Target, an ABM domain-containing protein from Pseudomonadaceae: MTTALTLIATINALPGHAEAVAAGLQRLVTATCAEPGCLQYALHRNKENSHQFVMIEQWRDAEALDQHRAAPHFVHFTNTFGERLAGIDLLPLQPLT

Starting binder, an antibody Fv: VH: EVQLVQSGAEVKKPGSSVKVSCKASGGTLSGYEISWVRQAPGQGLEWMGGIDLFFDTINYAQKFQGRVTITADESTSTAYMELSSLRSEDTAVYYCARSNVKNLLDLHGIDSWGQGTLVTVSS VL: NFMLTQPHSVSESPGKTVTISCTRSSGSIRDGYIYWYQQRPGSAPTTVIYRNSKRPSGVPDRFSGSIDSSSNSASLTISGLKTEDEADYYCQSYEVPNSDLVFGGGTKLTVL

Modelled complex:
């Protein structure tokens, strides 16, 4: 009935901003994990590029993800850090197992 | 480079409906938001609604709620907007627009516009 | 819902600088990104500024965008005006909770 969504978000910090972005992302994780529709929200840093972060995400359905992108904690993150990022790029995934 | 190609101009009577198509060429609608924006003669741009083909959601402007239906067929890369109960004040050029929902820093930024479809409502 | 208010028209001479304002009626101008579109007569709009102040490839650097929180507004500035800049200009943002797009009323720029 409901189809869980699996996706990768890649967050690229601009030069000089990696540590501030990392701290902001850690706070975002705490708030996002409290969302009822959040099944997974796990923050990672690329071991070969300290300015690149990866969020591994799973959402109950498309509505849950839409509610997340409008959530106050997500909007606060993008407003605070948007000028310090090159982008936040989403990659939707289809599970094969 | 994507091009959005819309269906041709239409002349309609009050009370009827119109359905405008918007086909992507050289690209895709899948994973994007397709908005419909109209422009009455000599007037500004007015957002009517949009369909998000990444998150599978649809939003309509309150002014058009109940009269507009937006759909898409991803297999043909075509979006549609249907406006019912037409009135003379619905005479306008109707644009489709593709916007980003995957790069959240460019959220709702339009990267491509259709050429526009003139819909004339006259008795 | 908020509105974006622009002057109806502006005019200036070639080589001069013009600024077009875009004022948000409620909430903060910083609650969403501001985009600017240029529309020549008979044509569909094209993007000249995205993400408040960024220029797409191919847009001259004489186009610039800015945000002013104290006036709750965005501005498009065009320096070194050319006759080819004569067009209608629209700002756009969006409602954060429901993702509705919001366009400004548009500004007709005349280069005299």
């Amino acid at each position: 009935m409901t189809t869980a969504l699996t996706l990768i978000a890649t967050i690229n910090a601009l030069p000089g901003h990696a540590e501030a972005v990392a701290a902001g992302l850690q706070r975002l994780v705490t708030a996002t994990c409290a969302e009822p529709g959040c099944l997974q929200y796990a923050l990672h840093r690329n071991k070969e590029n300290s300015h690149q972060f990866v969020m591994i995400e799973q959402w109950r359905d498309a509505e849950a993800l839409d509610q997340h992108r409008a959530a106050p904690h997500f909007v606060h993150f993008t407003n605070t850090f948007g000028e310090r990022l090159a982008g936040i790029d989403l990659l939707p995934l289809q599970p094969l197992t | 480079e994507v091009q959005l190609v819309q269906s041709g101009a239409e002349v309609k009577k009050p009370g009827s409906s119109v359905k405008v198509s918007c086909k992507a060429s050289g690209g895709t609608l899948s994973g994007y938001e397709i908005s419909w924006v109209r422009q009455a003669p000599g007037q500004g741009l007015e957002w009517m609604g949009g369909i998000d083909l990444f998150f599978d959601t649809i939003n309509y402007a309150q002014k058009f709620q109940g009269r507009v239906t937006i759909t898409a067929d991803e297999s043909t890369s075509t979006a549609y907007m249907e406006l019912s109960s037409l009135r003379s004040e619905d005479t306008a050029v109707y644009y489709c627009a593709r916007s980003n929902v995957k790069n959240l820093l460019d959220l709702h930024g339009i990267d491509s516009w259709g050429q526009g479809t003139l819909v004339t409502v006259s008795s | 819902n908020f509105m974006l208010t622009q002057p109806h028209s502006v005019s200036e001479s070639p080589g001069k600088t013009v600024t077009i304002s875009c004022t948000r009626s409620s909430g903060s101008i910083r609650d969403g990104y501001i985009y600017w579109y240029q529309q020549r007569p008979g044509s569909a709009p094209t993007t000249v500024i995205y993400r408040n102040s960024k220029r797409p490839s191919g847009v001259p650097d004489r186009f610039s965008g800015s945000i002013d929180s104290s006036s709750n507004s965005a501005s498009l500035t065009i320096s070194g005006l050319k006759t080819e800049d004569e067009a209608d200009y629209y700002c756009q943002s969006y409602e954060v909770p429901n993702s509705d797009l919001v366009f400004g009323g548009g500004t007709k720029l005349t280069v005299l």

The site comprises a helical face of the target, from Leu65 to Gly82, an adjoining loop, and a strand from Gly87 to Pro92. From CDR-H2, heavy Phe54 rests on target Leu90 and Pro92, and heavy Phe55 on target Leu65 and Arg69. From CDR-H3, heavy Leu104 and Leu105 meet at target Ile88.

Binder residues are marked heavy or light and numbered sequentially along each chain, not by an antibody scheme. All structures and changes in binding are predicted, not measured.

## Round 1: heavy K102W

Heavy Lys102 in CDR-H3 grazes target Ile88, Asp89 and Leu90. In the K102W variant, predicted binding is weaker than in the running best, here the starting design. No reliable pose emerges; tryptophan may be too bulky beside the strand.

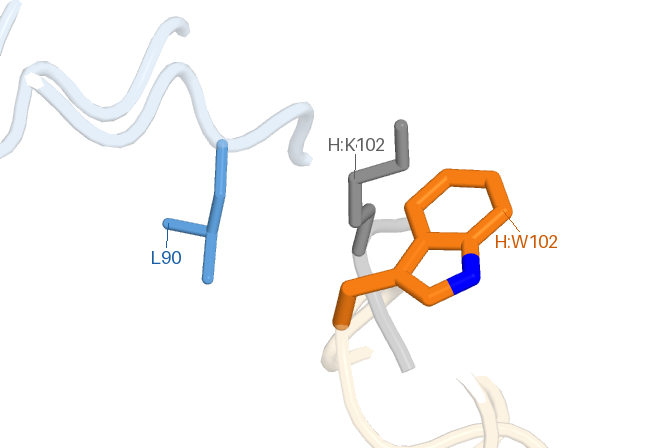
Heavy K102W near target Leu90, with the old side chain gray, the new one orange and the target blue. Dashes in these pictures mark polar contacts in a single prediction; only those that persist from model to model count as bonds in the text.

## Round 2: heavy F55Y+N103V

Heavy Phe55 lies against target Leu65 and Arg69, while heavy Asn103 brushes target Ile88. In terms of predicted binding, F55Y+N103V is a step backward from the running best. The complex is too uncertain to show which mutation is responsible.

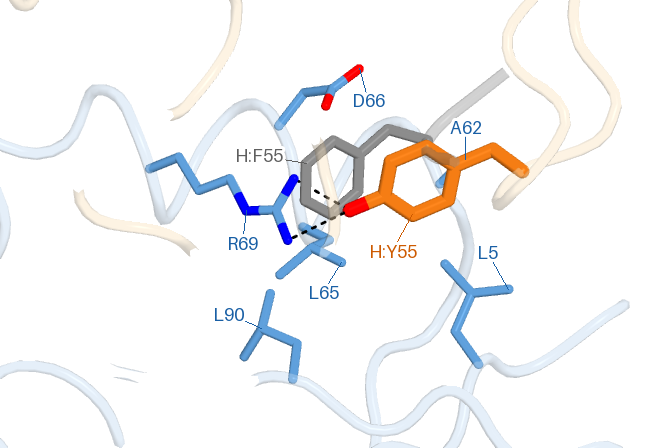
Heavy F55Y with target Leu65, Asp66, Arg69 and Leu90.

## Round 3: heavy N103T+L105V

Heavy Asn103 and Leu105 both meet target Ile88, the leucine more closely. Once N103T+L105V is introduced, the modelled interaction weakens. The shorter valine may fall short of the strand, though no dependable structure confirms this.

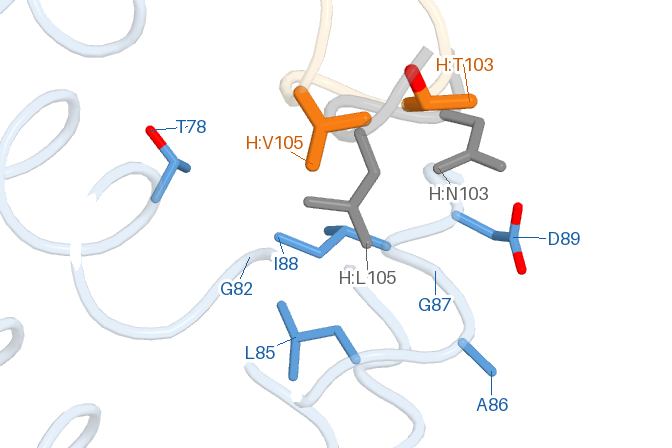
Heavy N103T+L105V with target Thr78, Gly82 and Leu85 through Asp89.

## Round 4: heavy N103M+L105R

The same two heavy residues beside target Ile88 become methionine and arginine. If N103M+L105R goes ahead, the running best is expected to remain the better binder. The variant cannot be placed with confidence. Putting a charge at a hydrophobic contact is one possible cost.

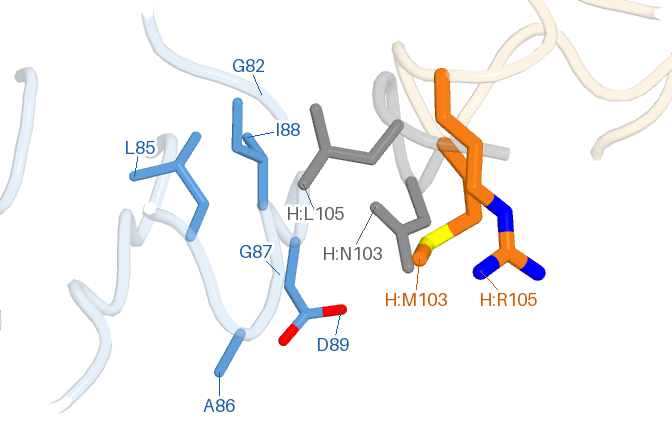
Heavy N103M+L105R with target Gly82 and Leu85 through Asp89.

## Round 5: heavy K102A+L107I

Heavy Lys102 skims the target strand, and heavy Leu107 just reaches target Arg69. Given K102A+L107I, the binder is predicted to bind worse, so the starting design stays. With no trustworthy pose, the loss goes unexplained.

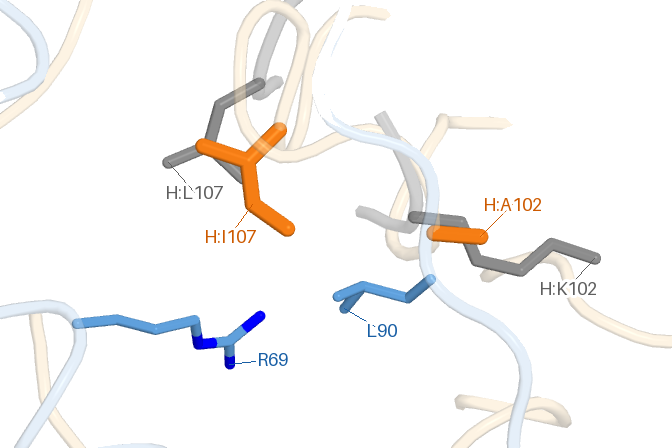
Heavy K102A+L107I with target Arg69 and Leu90.

## Round 6: heavy T57K+L107R

Heavy Thr57 in CDR-H2 has no lasting contact with the target, and heavy Leu107 only a glancing one with target Arg69. The T57K+L107R mutant looks like a large improvement in predicted binding and becomes the running best.

Heavy Lys57 forms a salt bridge with target Asp66. Heavy Arg107 lies against target Arg69 despite their like charges, as arginines can when their flat ends stack. Hydrogen bonds to the target backbone also appear, from light Tyr33 to target Thr78 and from light Arg51 to target Gly82 and Leu85. The salt bridge plausibly helps seat the whole Fv, but neither mutation is tested alone.

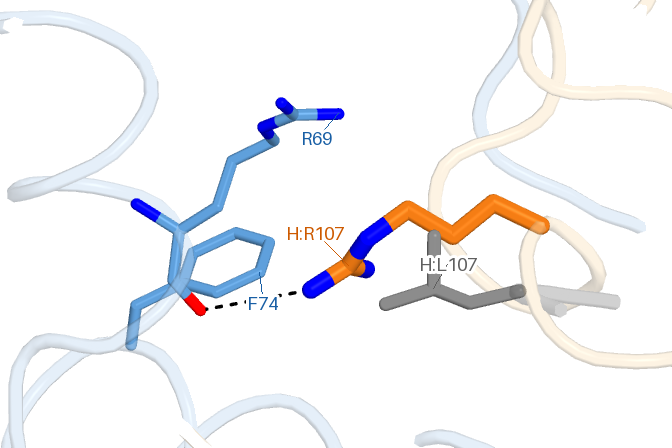
Heavy L107R with target Arg69 and Phe74.

## Round 7: heavy F54R+V101I

Heavy Phe54 covers target Leu90 and Pro92, and heavy Val101 lightly touches that same leucine. In the F54R+V101I variant, the computed bond with the target is weaker than in the running best.

Heavy Arg54 only grazes the patch, heavy Ile101 adds no contact, and heavy Phe55 comes off target Arg69. Loss of the aromatic ring over a nonpolar surface is the likely cause.

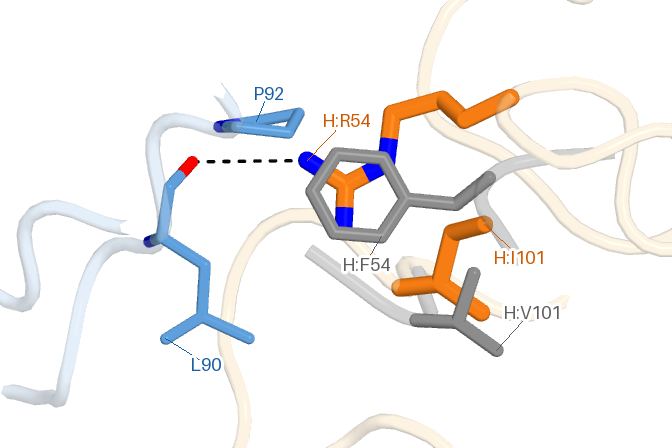
Heavy F54R+V101I with target Leu90 and Pro92.

## Round 8: heavy F55D + light R51N

Heavy Phe55 sits against target Leu65, Arg69 and Leu90. Light Arg51 in CDR-L2 hydrogen-bonds to the backbone of target Gly82, Leu85 and Ala86. For predicted binding, F55D+R51N is a large step backward.

No credible pose remains. Aspartate lacks the ring's nonpolar surface and asparagine lacks arginine's reach, so either could contribute.

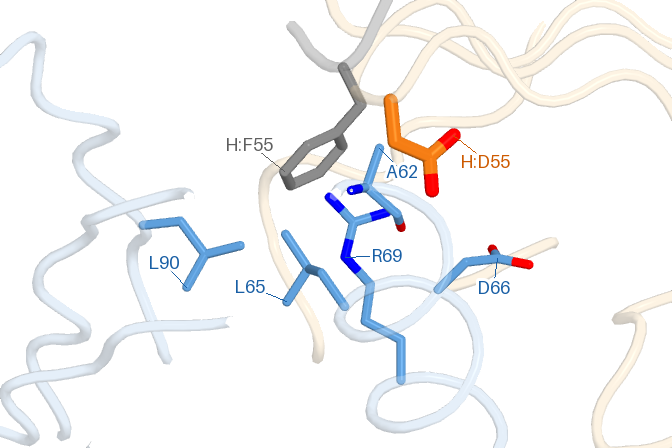
Heavy F55D with target Leu65, Asp66, Arg69 and Leu90.

## Round 9: light K54D

Light Lys54 makes faint contact with target Gly82, Glu83 and Leu85. Once K54D is introduced, the predicted interaction weakens.

Light Asp54 holds no steady contact. Heavy Phe54 leaves target Leu90, and hydrogen bonds are lost from heavy Asn103 to target Ile88 and from light Arg51 to target Gly82. Repulsion from target Glu83 may shift the binder.

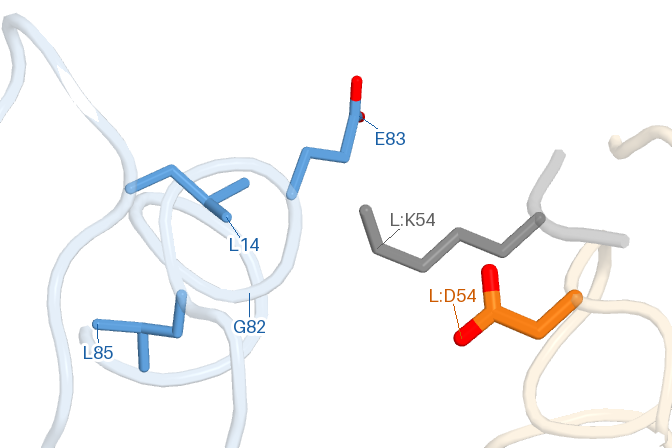
Light K54D with target Gly82, Glu83 and Leu85.

## Round 10: heavy L104D+L105H

Heavy Leu104 nestles among target Arg69, Phe74, Ile88 and Leu90, and heavy Leu105 among target Thr78, Leu85, Gly87 and Ile88. If L104D+L105H goes ahead, the running best is expected to be by far the better binder.

Heavy Asp104 gains a salt bridge with target Arg69 and keeps its packing and backbone bond with target Ile88, but loses target Phe74 and Leu90. Heavy His105 makes only slight contact, and light Tyr33 and Arg51 lose their bonds to target Thr78 and Gly82. The lost packing probably outweighs the new charge pair.

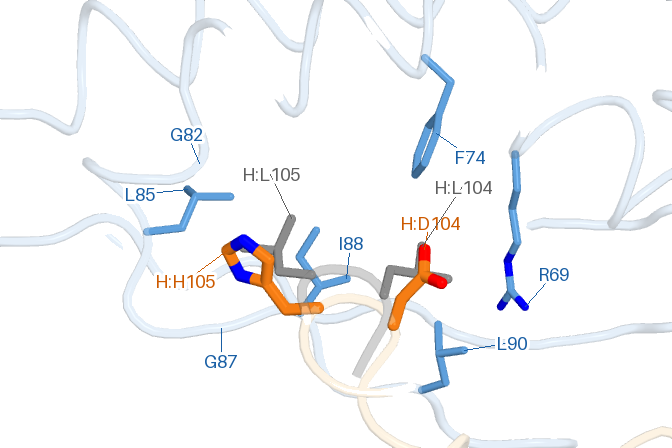
Heavy L104D+L105H with target Arg69, Phe74, Leu85, Ile88 and Leu90.

## Round 11: light R51K+P97E

Light Arg51 bonds to the backbone of target Gly82, Leu85 and Ala86, while light Pro97 in CDR-L3 brushes target Ala70. Given R51K+P97E, the binder is predicted to bind far worse.

The binding mode is unresolved. Lysine keeps the charge but may not reproduce arginine's spread of hydrogen bonds, and removing proline could also loosen CDR-L3.

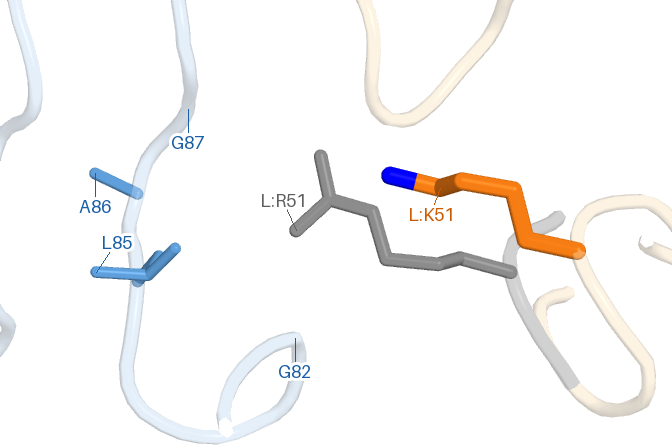
Light R51K with target Gly82, Leu85, Ala86 and Gly87.

## Round 12: heavy F54Y

Heavy Phe54 rests on target Leu90 and Pro92. The F54Y mutant looks like an improvement in computed binding and is carried forward as the running best.

Heavy Tyr54 keeps both contacts and adds a hydrogen bond to the backbone of target Leu90. Heavy Phe55 trades target Leu65 and Arg69 for target Leu7 and Pro92, while heavy Leu105 loses target Thr78. The gain likely comes from adding a hydroxyl without giving up the ring.

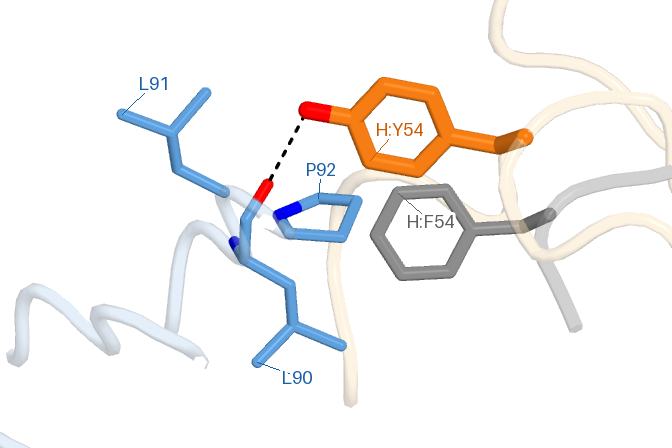
Heavy F54Y with target Leu90, Leu91 and Pro92.

## Round 13: light R30Q

Light Arg30 in CDR-L1 hydrogen-bonds through its backbone to target Asn79. In the R30Q variant, predicted binding is about as strong as in the running best, which is retained.

Light Gln30 only skims target Val75 and Asn79, while light Arg51 gains a bond to target Gly82. The arginine side chain at light position 30 seems to contribute little.

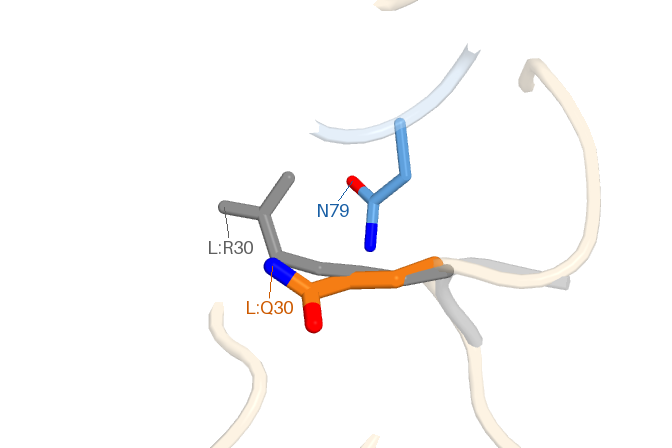
Light R30Q with target Asn79.

## Round 14: heavy L104E + light D31Q

Heavy Leu104 contacts target Arg69, Phe74, Ile88 and Leu90, and light Asp31 grazes target Val75 and Asn79. In terms of predicted binding, L104E+D31Q is an improvement, and it becomes the running best.

Heavy Glu104 forms a salt bridge with target Arg69 while keeping the packing against target Phe74 and Ile88 and the backbone bond to the latter. Heavy Arg107 settles against target Arg69 again, and light Gln31 remains peripheral. Glutamate, longer than aspartate, may combine charge pairing with packing more easily. However, the aspartate variant also replaced heavy Leu105, and D31Q may share the credit here.

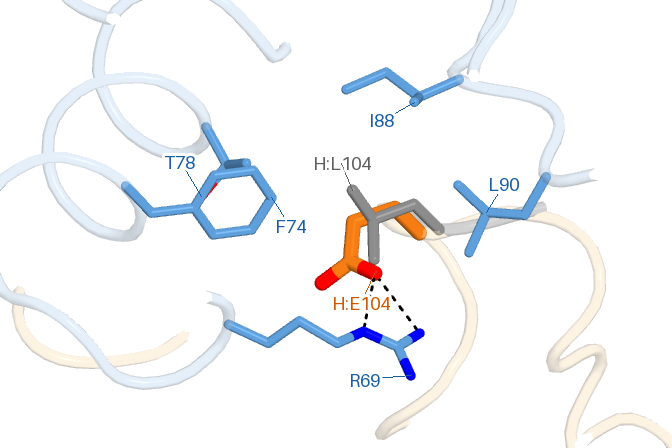
Heavy L104E with target Arg69, Phe74, Thr78, Ile88 and Leu90.

## Round 15: heavy N103H+R107D

Heavy Asn103 hydrogen-bonds to the backbone of target Ile88, and heavy Arg107 lies along target Arg69. Once N103H+R107D is introduced, the modelled interaction weakens sharply.

No reliable pose results, although aspartate might seem a natural partner for target Arg69. Histidine may break the bond to the strand, or a further acid near heavy Glu104 may disturb the loop.

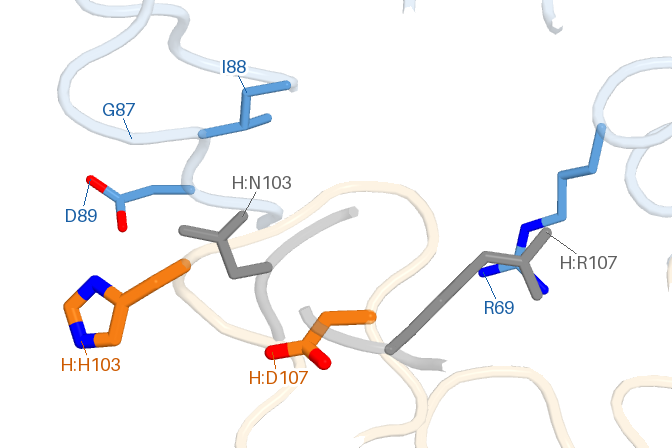
Heavy N103H+R107D with target Arg69, Gly87, Ile88 and Asp89.

## Round 16: heavy F55W

Heavy Phe55 now sits against target Leu7, Leu90 and Pro92. If F55W goes ahead, the running best is expected to be roughly matched, so phenylalanine stays.

Heavy Trp55 exchanges target Leu7 for target Leu65 and Arg69, and light Arg51 gains bonds to the backbone of target Leu85 and Ala86. The patch appears broad enough for either ring.

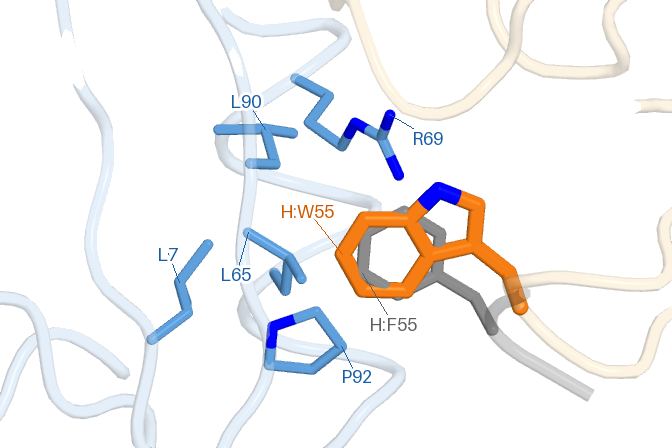
Heavy F55W with target Leu7, Leu65, Arg69, Leu90 and Pro92.

## Round 17: heavy L53S + light K54L

Heavy Leu53 has no persistent target contact, and light Lys54 just reaches target Glu83. Given L53S+K54L, the binder is predicted to bind about the same, and the running best stands.

Neither new residue holds a contact, though light Arg51 again gains bonds to target Leu85 and Ala86. Light Lys54 thus seems dispensable, suggesting that the cost of K54D comes from the added acid.

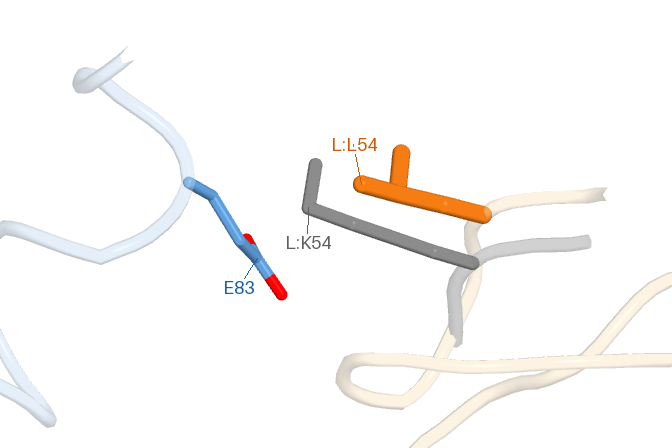
Light K54L with target Glu83.

## The final design and what the target favors

The overall best design: VH: EVQLVQSGAEVKKPGSSVKVSCKASGGTLSGYEISWVRQAPGQGLEWMGGIDLYFDKINYAQKFQGRVTITADESTSTAYMELSSLRSEDTAVYYCARSNVKNELDRHGIDSWGQGTLVTVSS VL: NFMLTQPHSVSESPGKTVTISCTRSSGSIRQGYIYWYQQRPGSAPTTVIYRNSKRPSGVPDRFSGSIDSSSNSASLTISGLKTEDEADYYCQSYEVPNSDLVFGGGTKLTVL

It carries heavy F54Y+T57K+L104E+L107R and light D31Q. It is predicted to bind far better than the start, and its interface is modelled with confidence.

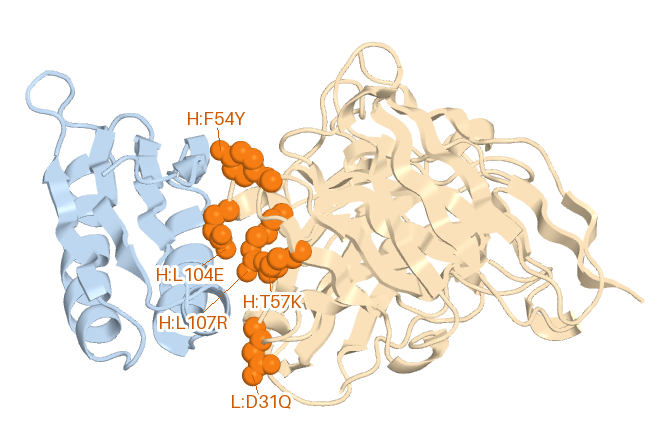
The final complex, with the target pale blue, the binder pale orange and side chains that differ from the start as orange spheres.

Along the target strand, the predictions favor nonpolar packing combined with hydrogen bonds to the backbone. Target Leu90 and Pro92 suit aromatic rings, with tyrosine at heavy 54 and phenylalanine or tryptophan at heavy 55. Heavy Lys102, Asn103 and Glu104 bond to the backbone of target Ile88 or Leu90, and heavy Leu105 packs alongside. Every variant altering heavy 102, 103 or 105 fares worse, though only K102W is a lone mutation.

On the helical face, the favored side chains are long and charged: lysine at heavy 57 for target Asp66, and glutamate at heavy 104 with arginine at heavy 107 around target Arg69. Each is supported only by paired mutations. In the light chain, Tyr33 bonds to the backbone of target Thr78 and Val96 rests on target Ala70. Light Arg51 appears worth keeping, although its bonds come and go between models.

The predictions disfavor arginine at heavy 54 and an acid at light 54, near target Glu83. With less certainty, they also disfavor aspartate at heavy 55 or 107, and a salt bridge gained at the cost of much of the CDR-H3 packing. Heavy 53 and light 30 appear more tolerant of change.